The target is a DUF1971 domain-containing protein from Acetobacteraceae.

Target sequence: MKPYRITSEFNEITLPAGLRQRHATKAGVWAVIRILEGTATLVYVDTGEVRHLTPCEPGLIKPEQTHYLKLSGLVRLKLEFYDSDPVHSL

Starting nanobody binder, numbered sequentially along the chain: EVQLVESGGGLVQPGGSLTLSCAASGSDGRIYAWAWYRQAPGKKRELVAGIDDDGDTYYMDSVKGRFTISRDNAKNSVYLQMNSLRAEDTAVYYCAAVTPRSRVIRYWGQGTLVTVSS

Modelled complex:
């Protein structure tokens, strides 16, 4: 399975504001947060679950799932967007 | 190549205020996005606040409502207004920047010490 879109790389200084704030993907859109270097904290607002993302531990966002990223230090990351469930591609 | 110089650090009482400044110079010119980090003795450097090209800001939770980041593109500078300072804000504060040409390479200042003590 391939994503239909992959963003350029961001770091903790360049990550767009919309991705740091509480945000949801559109219906039918999954996203995967890929950590290239460092770590980030992913918070799912609907459940309160907290995930600690690393290069070996990507973050999965389900359609319409409200979430935000907390960045406390150095990180490089990118996002992948899918039009179907990518769970088997993680 | 970009050089960043911080200023404005010093000794202040709890509840006091300081304004940090950072100016960029060098051949790469304009700054795309700025951030302030801090590092207390024996601790990891942590991201305090940032401001992007559109002027959108972000803050670590412990400083929200007390600190304000701003930028002046004409002066190629970023500022951190720190109000209601607490002992836990004591740290060396570092300015960081990325340029439009390279948005993953971070340029760093040398740091300015802020001490909050009665």
């Amino acid at each position: 399975m391939k994503p239909y879109r992959i963003t350029s790389e961001f770091n903790e200084i360049t990550l767009p504001a919309g991705l740091r704030q509480r945000h949801a993907t559109k219906a039918g859109v999954w996203a995967v947060i890929r950590i290239l270097e460092g770590t980030a904290t992913l918070v799912y607002v609907d459940t309160g679950e907290v995930r600690h993302l690393t290069p070996c531990e990507p973050g999965l966002i389900k359609p319409e799932q409200t979430h935000y990223l907390k960045l406390s230090g150095l990180v490089r990351l990118k996002l992948e967007f899918y039009d179907s469930d990518p769970v088997h591609s993680l | 190549e970009v050089q960043l110089v911080e200023s404005g650090g010093g000794l202040v009482q709890p509840g006091g205020s300081l304004t940090l400044s950072c100016a960029a110079s060098g051949s790469d010119g304009r700054i795309y996005a700025w951030a302030w980090y801090r590092q207390a003795p024996g601790k990891k450097r942590e991201l305090v606040a940032g401001i992007d090209d559109d002027g959108d800001t972000y803050y670590m939770d412990s400083v929200k409502g007390r600190f304000t980041i701003s930028r002046d593109n004409a002066k190629n500078s970023v500022y951190l207004q720190m109000n209601s300072l607490r002992a836990e804000d004591t740290a060396v504060y570092y300015c960081a920047a990325v340029t439009p040409r390279s948005r993953v390479i971070r340029y760093w200042g040398q740091g300015t010490l802020v001490t909050v003590s009665s």

All structures and binding effects described here are computed predictions, not measurements.

## Candidate 1: Val104Pro and Ile105Tyr

In the binder's CDR3 loop, Val104 rests against target Glu9 and makes a backbone hydrogen bond to target Asn11, while Ile105 has no stable contact. With both substitutions, predicted binding deteriorates versus the running best, here the starting design.

Pro104 keeps the hydrogen bond but leaves Glu9, Tyr105 grazes Asn11, and binder Arg103 settles against target Thr14. The lost packing may be responsible, although neither substitution is isolated.

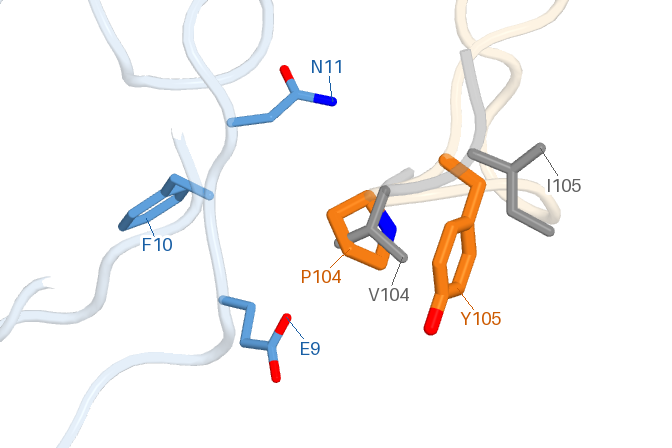
Val104Pro and Ile105Tyr near target Glu9, Phe10 and Asn11, with old side chains gray, new ones orange and target residues blue. These views use one predicted model apiece and draw its polar contacts as dashes; some don't hold up in repeat predictions, and the text doesn't count them.

## Candidate 2: Ala35Tyr

Ala35, in CDR1, sits against target Ile13. In the Ala35Tyr variant, the binder's predicted hold on the target is far weaker. No reliable bound arrangement emerges. A space that suits a methyl group probably cannot accommodate an aromatic ring.

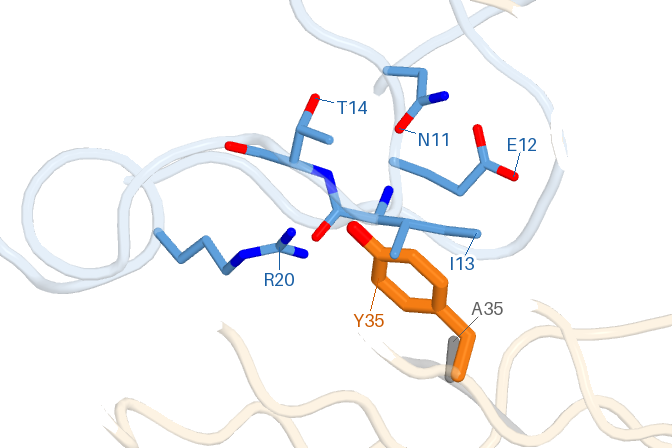
Ala35Tyr superimposed on the earlier pose, near target Glu12, Ile13 and Thr14.

## Candidate 3: Ala96Asn and Ala97Val

At the base of CDR3, Ala96 brushes target Ile13 and Ala97 has no lasting contact. When both substitutions enter the running best, predicted binding declines sharply. The binder cannot be placed reliably. Larger side chains may crowd Ile13 or disturb the loop's base.

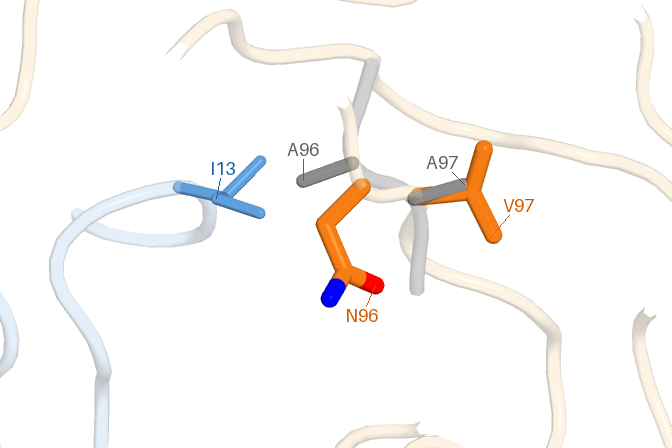
Ala96Asn and Ala97Val near target Ile13.

## Candidate 4: Arg106Met

Arg106, in CDR3, lies against target Glu12 and Leu74, forming a salt bridge with Glu12 and a hydrogen bond to the target's Val75 backbone. With methionine here, predicted binding deteriorates versus the running best.

Met106 instead touches target Asn11 and Ile13, and binder Tyr32 loses its packing with target Thr14. Methionine has neither charge nor a side-chain hydrogen bond donor, which likely explains the decline.

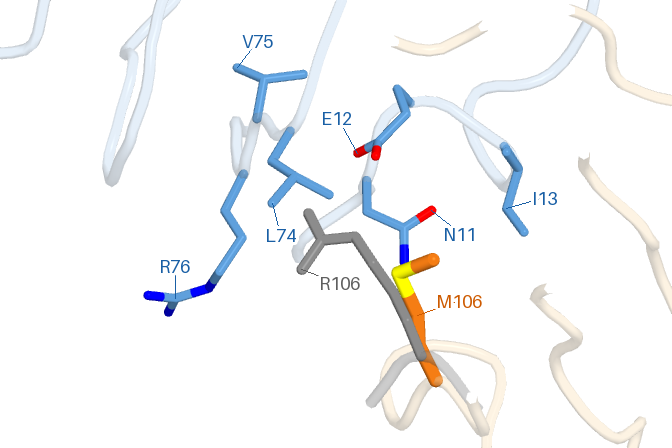
Arg106Met among target Asn11, Glu12, Ile13, Leu74 and Val75.

## Candidate 5: Val98Phe

Val98, in CDR3, nestles against target Ile13 and Thr14. In the Val98Phe variant, the modelled hold on the target is much weaker. No dependable complex results, suggesting that the ring is too bulky to fit against this target loop.

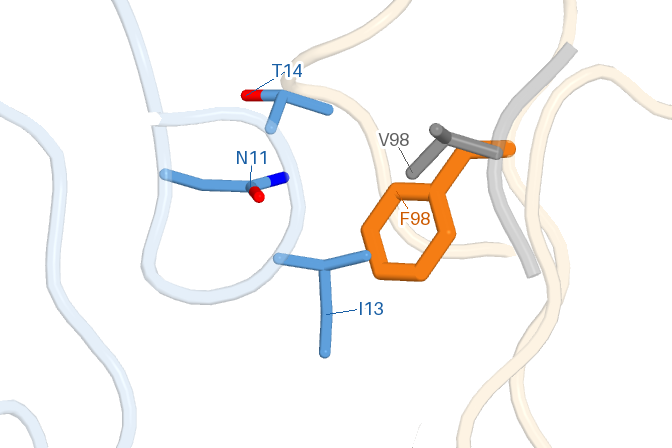
Val98Phe beside target Asn11, Ile13 and Thr14.

## Candidate 6: Ala35Ile, Tyr58Glu and Arg103Gln

Binder Ala35 contacts target Ile13, and CDR3's Arg103 grazes target Asn11 and Thr14. Tyr58, in CDR2, leans on target Arg20 and hydrogen-bonds to the target's Glu12 backbone. When all three are replaced, predicted binding falls steeply.

The new contacts are uncertain. Crowding at position 35 would agree with candidate 2, but the other substitutions may contribute.

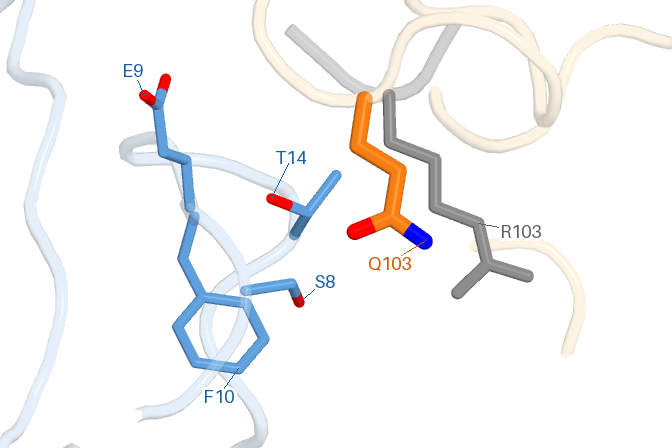
Arg103Gln near target Ser8, Glu9, Phe10 and Thr14.

## Candidate 7: Val104Pro and Arg106Ser

Binder Val104 engages target Glu9 and Asn11, while Arg106 links target Glu12, Leu74 and Val75. With this pair of substitutions, computed binding deteriorates greatly versus the running best.

No trustworthy pose is found. Short, neutral serine cannot reproduce the salt bridge, a loss that may compound any cost of proline.

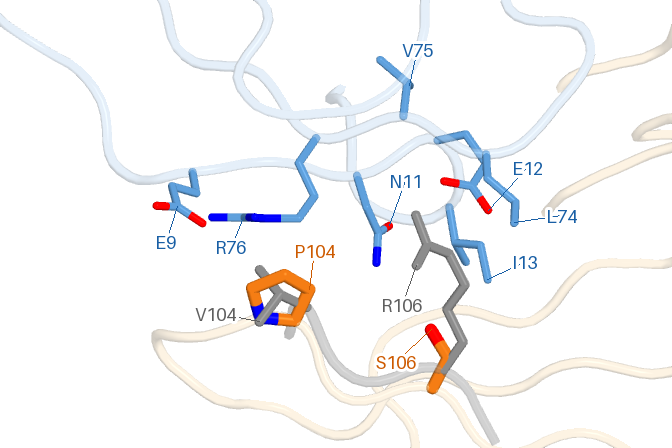
Val104Pro and Arg106Ser superimposed on the earlier pose, near target Glu9, Asn11, Glu12 and Leu74.

## Candidate 8: Asp52Phe and Val98Gln

Asp52, in CDR2, just reaches target Ala17, and binder Val98 fits against target Ile13 and Thr14. In this variant, the predicted hold is far weaker.

The binder's placement is unresolved. Glutamine is longer and more polar than valine and plausibly suits Ile13 poorly, though Phe52 could also interfere.

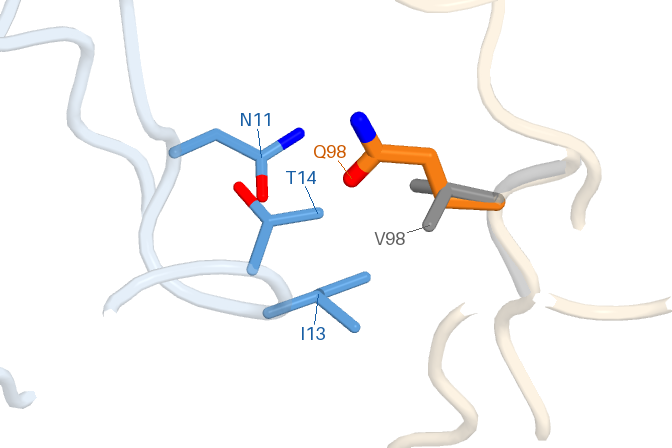
Val98Gln superimposed on the earlier pose, beside target Asn11, Ile13 and Thr14.

## Candidate 9: Asp52Gly

Binder Asp52 makes only glancing contact with Ala17, in a target helix. When Asp52Gly is introduced, predicted binding holds about steady. Gly52 has no persistent contact, so the aspartate apparently contributes little. The substitution is not kept.

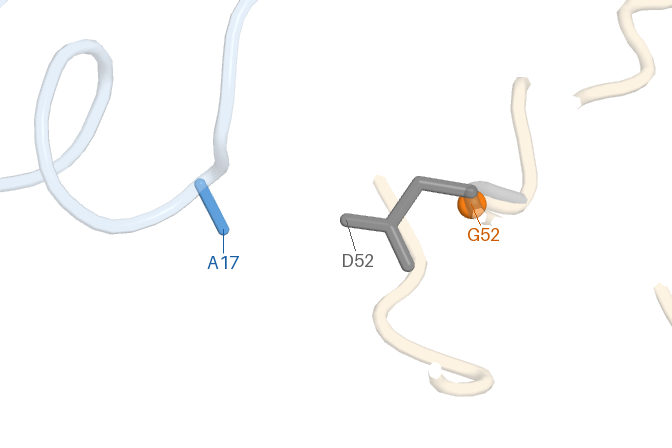
Asp52Gly near target Ala17.

## Candidate 10: Trp34Phe

Trp34, in CDR1, lightly touches target Ile13. With phenylalanine here, predicted binding stays roughly level with the running best.

Phe34 retains the light touch, and binder Tyr37 gains packing against Ile13. Tryptophan's larger ring seems dispensable, but the starting design remains the running best.

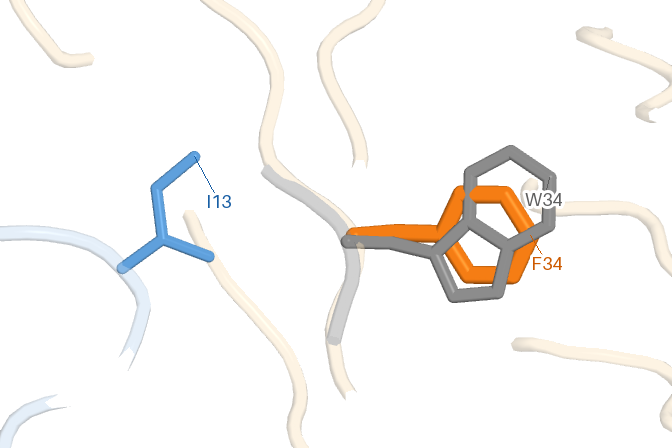
Trp34Phe near target Ile13.

## Candidate 11: Tyr58His, Pro100Arg and Arg103Tyr

Binder Tyr58 contacts the target's Arg20 and Glu12 backbone. In CDR3, Pro100 has no stable contact and Arg103 skims target Asn11 and Thr14. In this variant, the predicted hold is stronger, and it becomes the running best.

His58 stays against Arg20 but loses the Glu12 hydrogen bond, Arg100 grazes Thr14, and Tyr103 has no lasting contact. Binder Tyr37 and Arg106 both gain packing against target Ile13. A closer fit there may help, but the substituted residues' own contacts do not explain the gain.

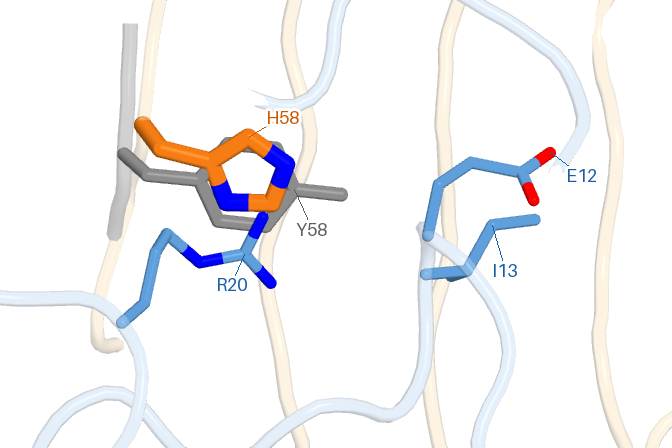
Tyr58His beside target Glu12, Ile13 and Arg20.

## Candidate 12: Ser102Asp

Ser102, in CDR3, brushes target Ser8 and Glu9. When Ser102Asp is introduced into the running best, predicted binding improves, and the substitution is carried forward. Asp102 only grazes Ser8, so the contacts leave the benefit unexplained.

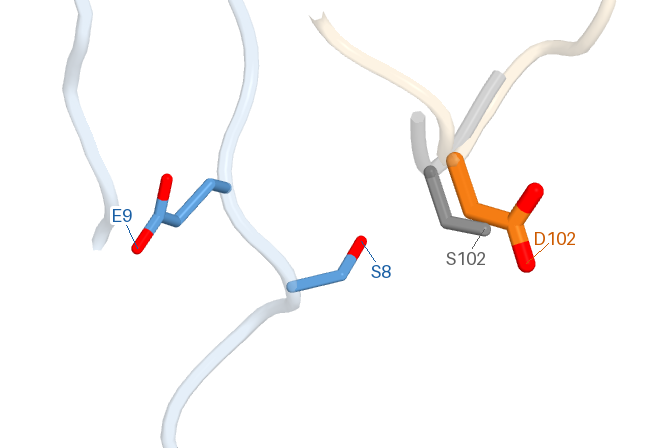
Ser102Asp near target Ser8 and Glu9.

## Candidate 13: Asp56Val, Ala96Tyr and Arg101Tyr

Asp56, in CDR2, rests on target Ala17. In CDR3, Ala96 skims target Ile13, and Arg101 skims target Thr14 and Pro16. With all three replaced, predicted binding deteriorates severely versus the running best.

The complex cannot be modelled reliably. As in candidate 3, enlarging Ala96 may cause crowding, but neither candidate tests that alone.

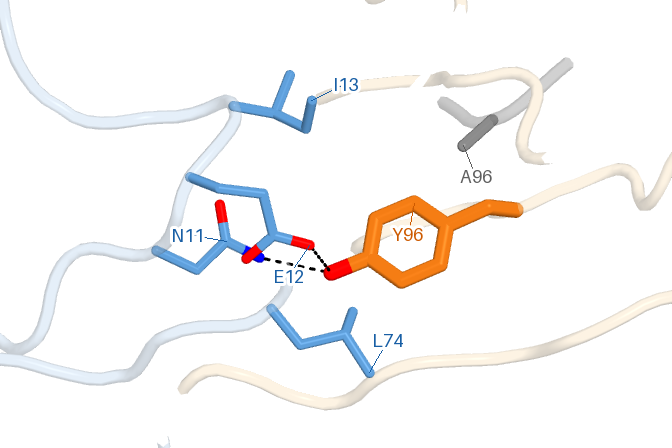
Ala96Tyr near target Asn11, Glu12, Ile13 and Leu74.

## Candidate 14: Arg106Lys

Binder Arg106 now lies against target Asn11, Ile13 and Leu74, while still bonding to target Glu12 and Val75. In the Arg106Lys variant, the predicted hold is weaker.

Lys106 preserves the Glu12 salt bridge and Ile13 contact but loses the rest. Charge alone appears insufficient: arginine's broad guanidinium group can serve several partners that lysine's single amine may not span.

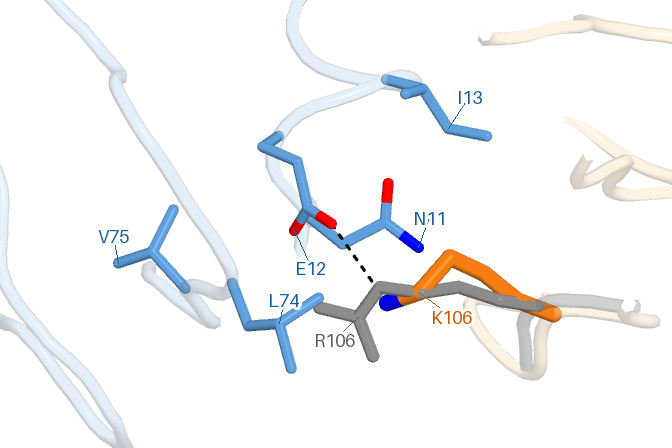
Arg106Lys among target Asn11, Glu12, Ile13, Leu74 and Val75.

## Candidate 15: Trp34Met and Ile105Tyr

Binder Trp34 grazes target Ile13, and Ile105 has no stable contact. When both substitutions are introduced, computed binding improves, giving a new running best.

Neither new residue contacts the target consistently. However, binder Tyr103 gains packing with target Phe10 and a backbone hydrogen bond to target Thr14. Framework Leu47 reaches Ile13, while binder Val104 loses packing with target Asn11. The benefit is probably indirect, through repositioning of nearby residues, and cannot be assigned to either substitution.

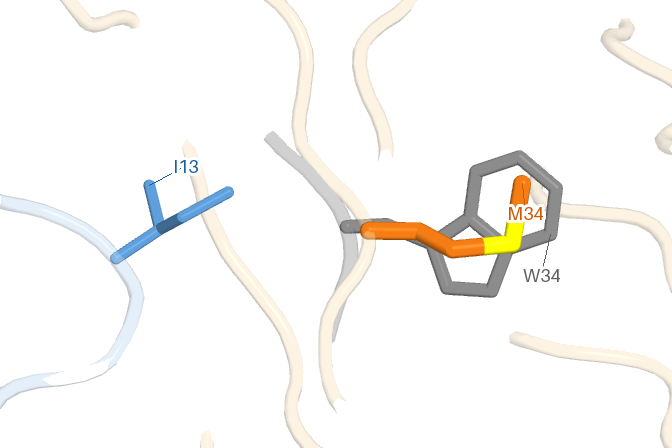
Trp34Met near target Ile13.

## Candidate 16: Tyr32Trp, Tyr103Thr and Val104Met

Tyr32, in CDR1, rests on target Thr14. Binder Tyr103 lies against target Phe10 and Thr14, with backbone hydrogen bonds to target Asn11 and Thr14. Neighbouring Val104 touches target Glu9, Phe10 and Arg76, and its backbone bonds to Asn11. In this variant, the predicted hold is much weaker.

Trp32 keeps its contact, but Thr103 merely grazes Asn11 and Thr14. Met104 adds packing with Asn11 yet loses its hydrogen bond. Extra packing apparently cannot replace the loop's backbone bonds.

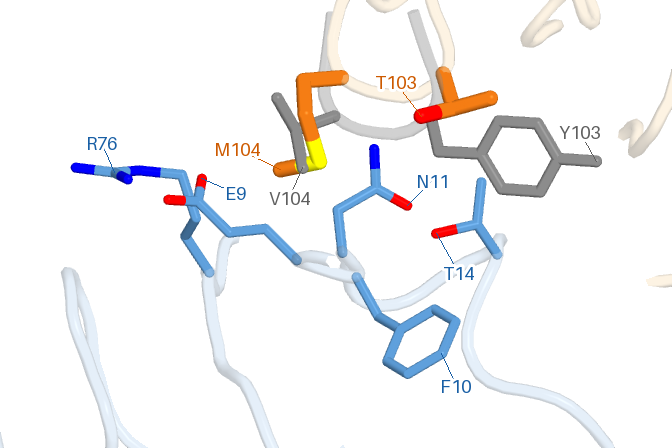
Tyr103Thr and Val104Met near target Glu9, Phe10, Asn11, Thr14 and Arg76.

## Candidate 17: Arg106Lys

In the current running best, Arg106 retains its salt bridge to target Glu12, packing with target Leu74 and hydrogen bond to target Val75. With lysine in this background, predicted binding deteriorates greatly.

Lys106 keeps the salt bridge and touches target Ile13 but leaves Leu74 and Val75. Binder Tyr103 loses its packing with target Phe10 and bond to target Thr14, while Val104 trades packing with target Arg76 for Asn11. Arginine may help position the loop, which would explain a larger penalty than in candidate 14.

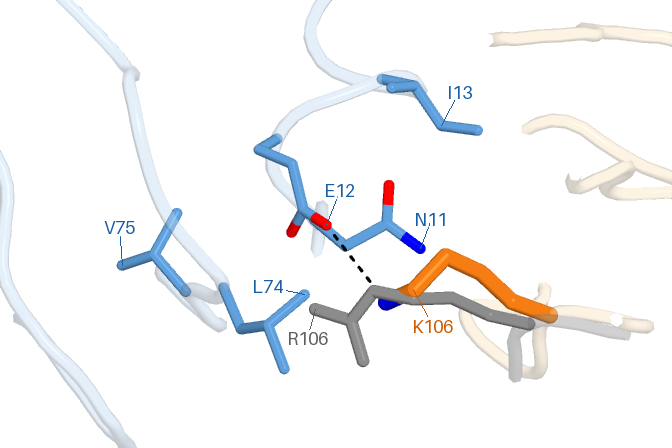
Arg106Lys beside target Glu12, Ile13, Leu74 and Val75.

## Candidate 18: His58Phe, Tyr103Leu and Val104Pro

Binder His58 now both touches and hydrogen-bonds to target Arg20. Tyr103 and Val104 together engage target Glu9, Phe10, Asn11, Thr14 and Arg76. When these three binder residues are replaced, predicted binding declines.

Phe58 contacts target Ile13 and Arg20 without the hydrogen bond, and Leu103 has no lasting contact. Pro104 touches Glu9 and Asn11 and keeps its backbone bond, but leaves Phe10 and Arg76. Binder Arg101 picks up Phe10, which seems too little compensation.

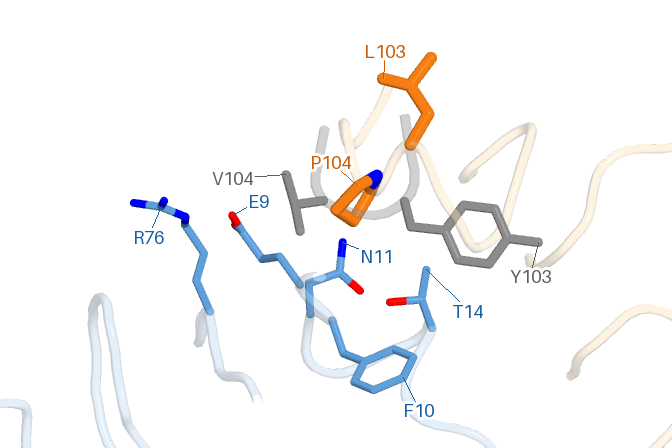
Tyr103Leu and Val104Pro near target Glu9, Phe10, Asn11, Thr14 and Arg76.

## Candidate 19: Tyr32Asn and Arg106Asn

Binder Tyr32 sits against target Thr14, and Arg106 joins target Glu12, Leu74 and Val75. In this variant, the modelled hold is far weaker.

Asn32 scarcely reaches Thr14. Asn106 hydrogen-bonds to target Asn11 and Glu12, and binder Val104 gains packing with Asn11. The short, neutral amides probably cannot make up for the lost salt bridge and packing.

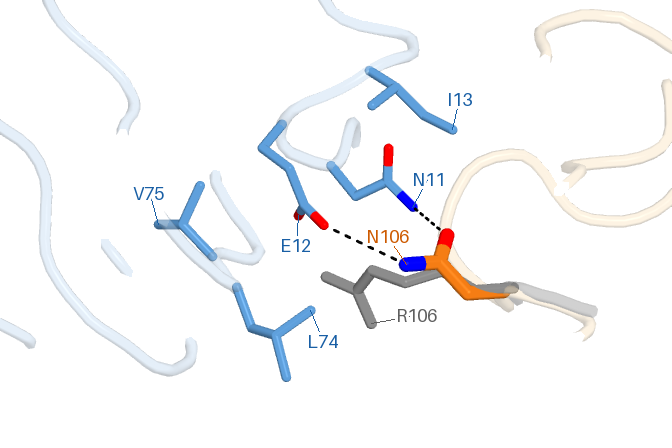
Arg106Asn among target Asn11, Glu12, Leu74 and Val75.

## What the predictions favor

Candidate 15 is the best design overall, with far better predicted binding than the start and a confidently modelled interface. It carries Trp34Met, Tyr58His, Pro100Arg, Ser102Asp, Arg103Tyr and Ile105Tyr.

Final sequence: EVQLVESGGGLVQPGGSLTLSCAASGSDGRIYAMAWYRQAPGKKRELVAGIDDDGDTHYMDSVKGRFTISRDNAKNSVYLQMNSLRAEDTAVYYCAAVTRRDYVYRYWGQGTLVTVSS

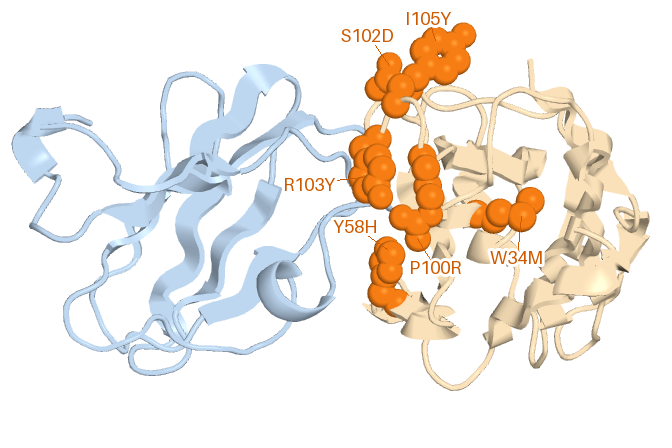
The final complex, with the target pale blue, the binder pale orange and side chains that differ from the start as orange spheres.

The predictions favor a close fit around the target loop from Glu9 to Thr14. Target Glu12 and Leu74 are met by binder Arg106 and framework Tyr37, with Trp108 also covering Leu74. Arginine at 106 is the best-supported preference, since neither methionine nor lysine matches it. Target Ile13 favors compact, nonpolar partners, namely Ala35, Val98 and probably Ala96.

Binder Tyr103 and Val104 supply packing and backbone hydrogen bonds along the same loop, and Tyr32 covers target Thr14, although these positions are varied only in combinations. His58 offers target Arg20 a ring that can hydrogen-bond. Binder Leu47 bonds to the backbone of target Ser72, and binder Asp61 pairs with target Lys70, but neither is tested.

The changes to avoid are added bulk beside Ile13, replacement of Arg106 and disruption of the contacts at 103 and 104. Every candidate with Pro104 also has weaker predicted binding. The predicted gains come mostly from substitutions at positions with little direct contact, with the central residues left in place.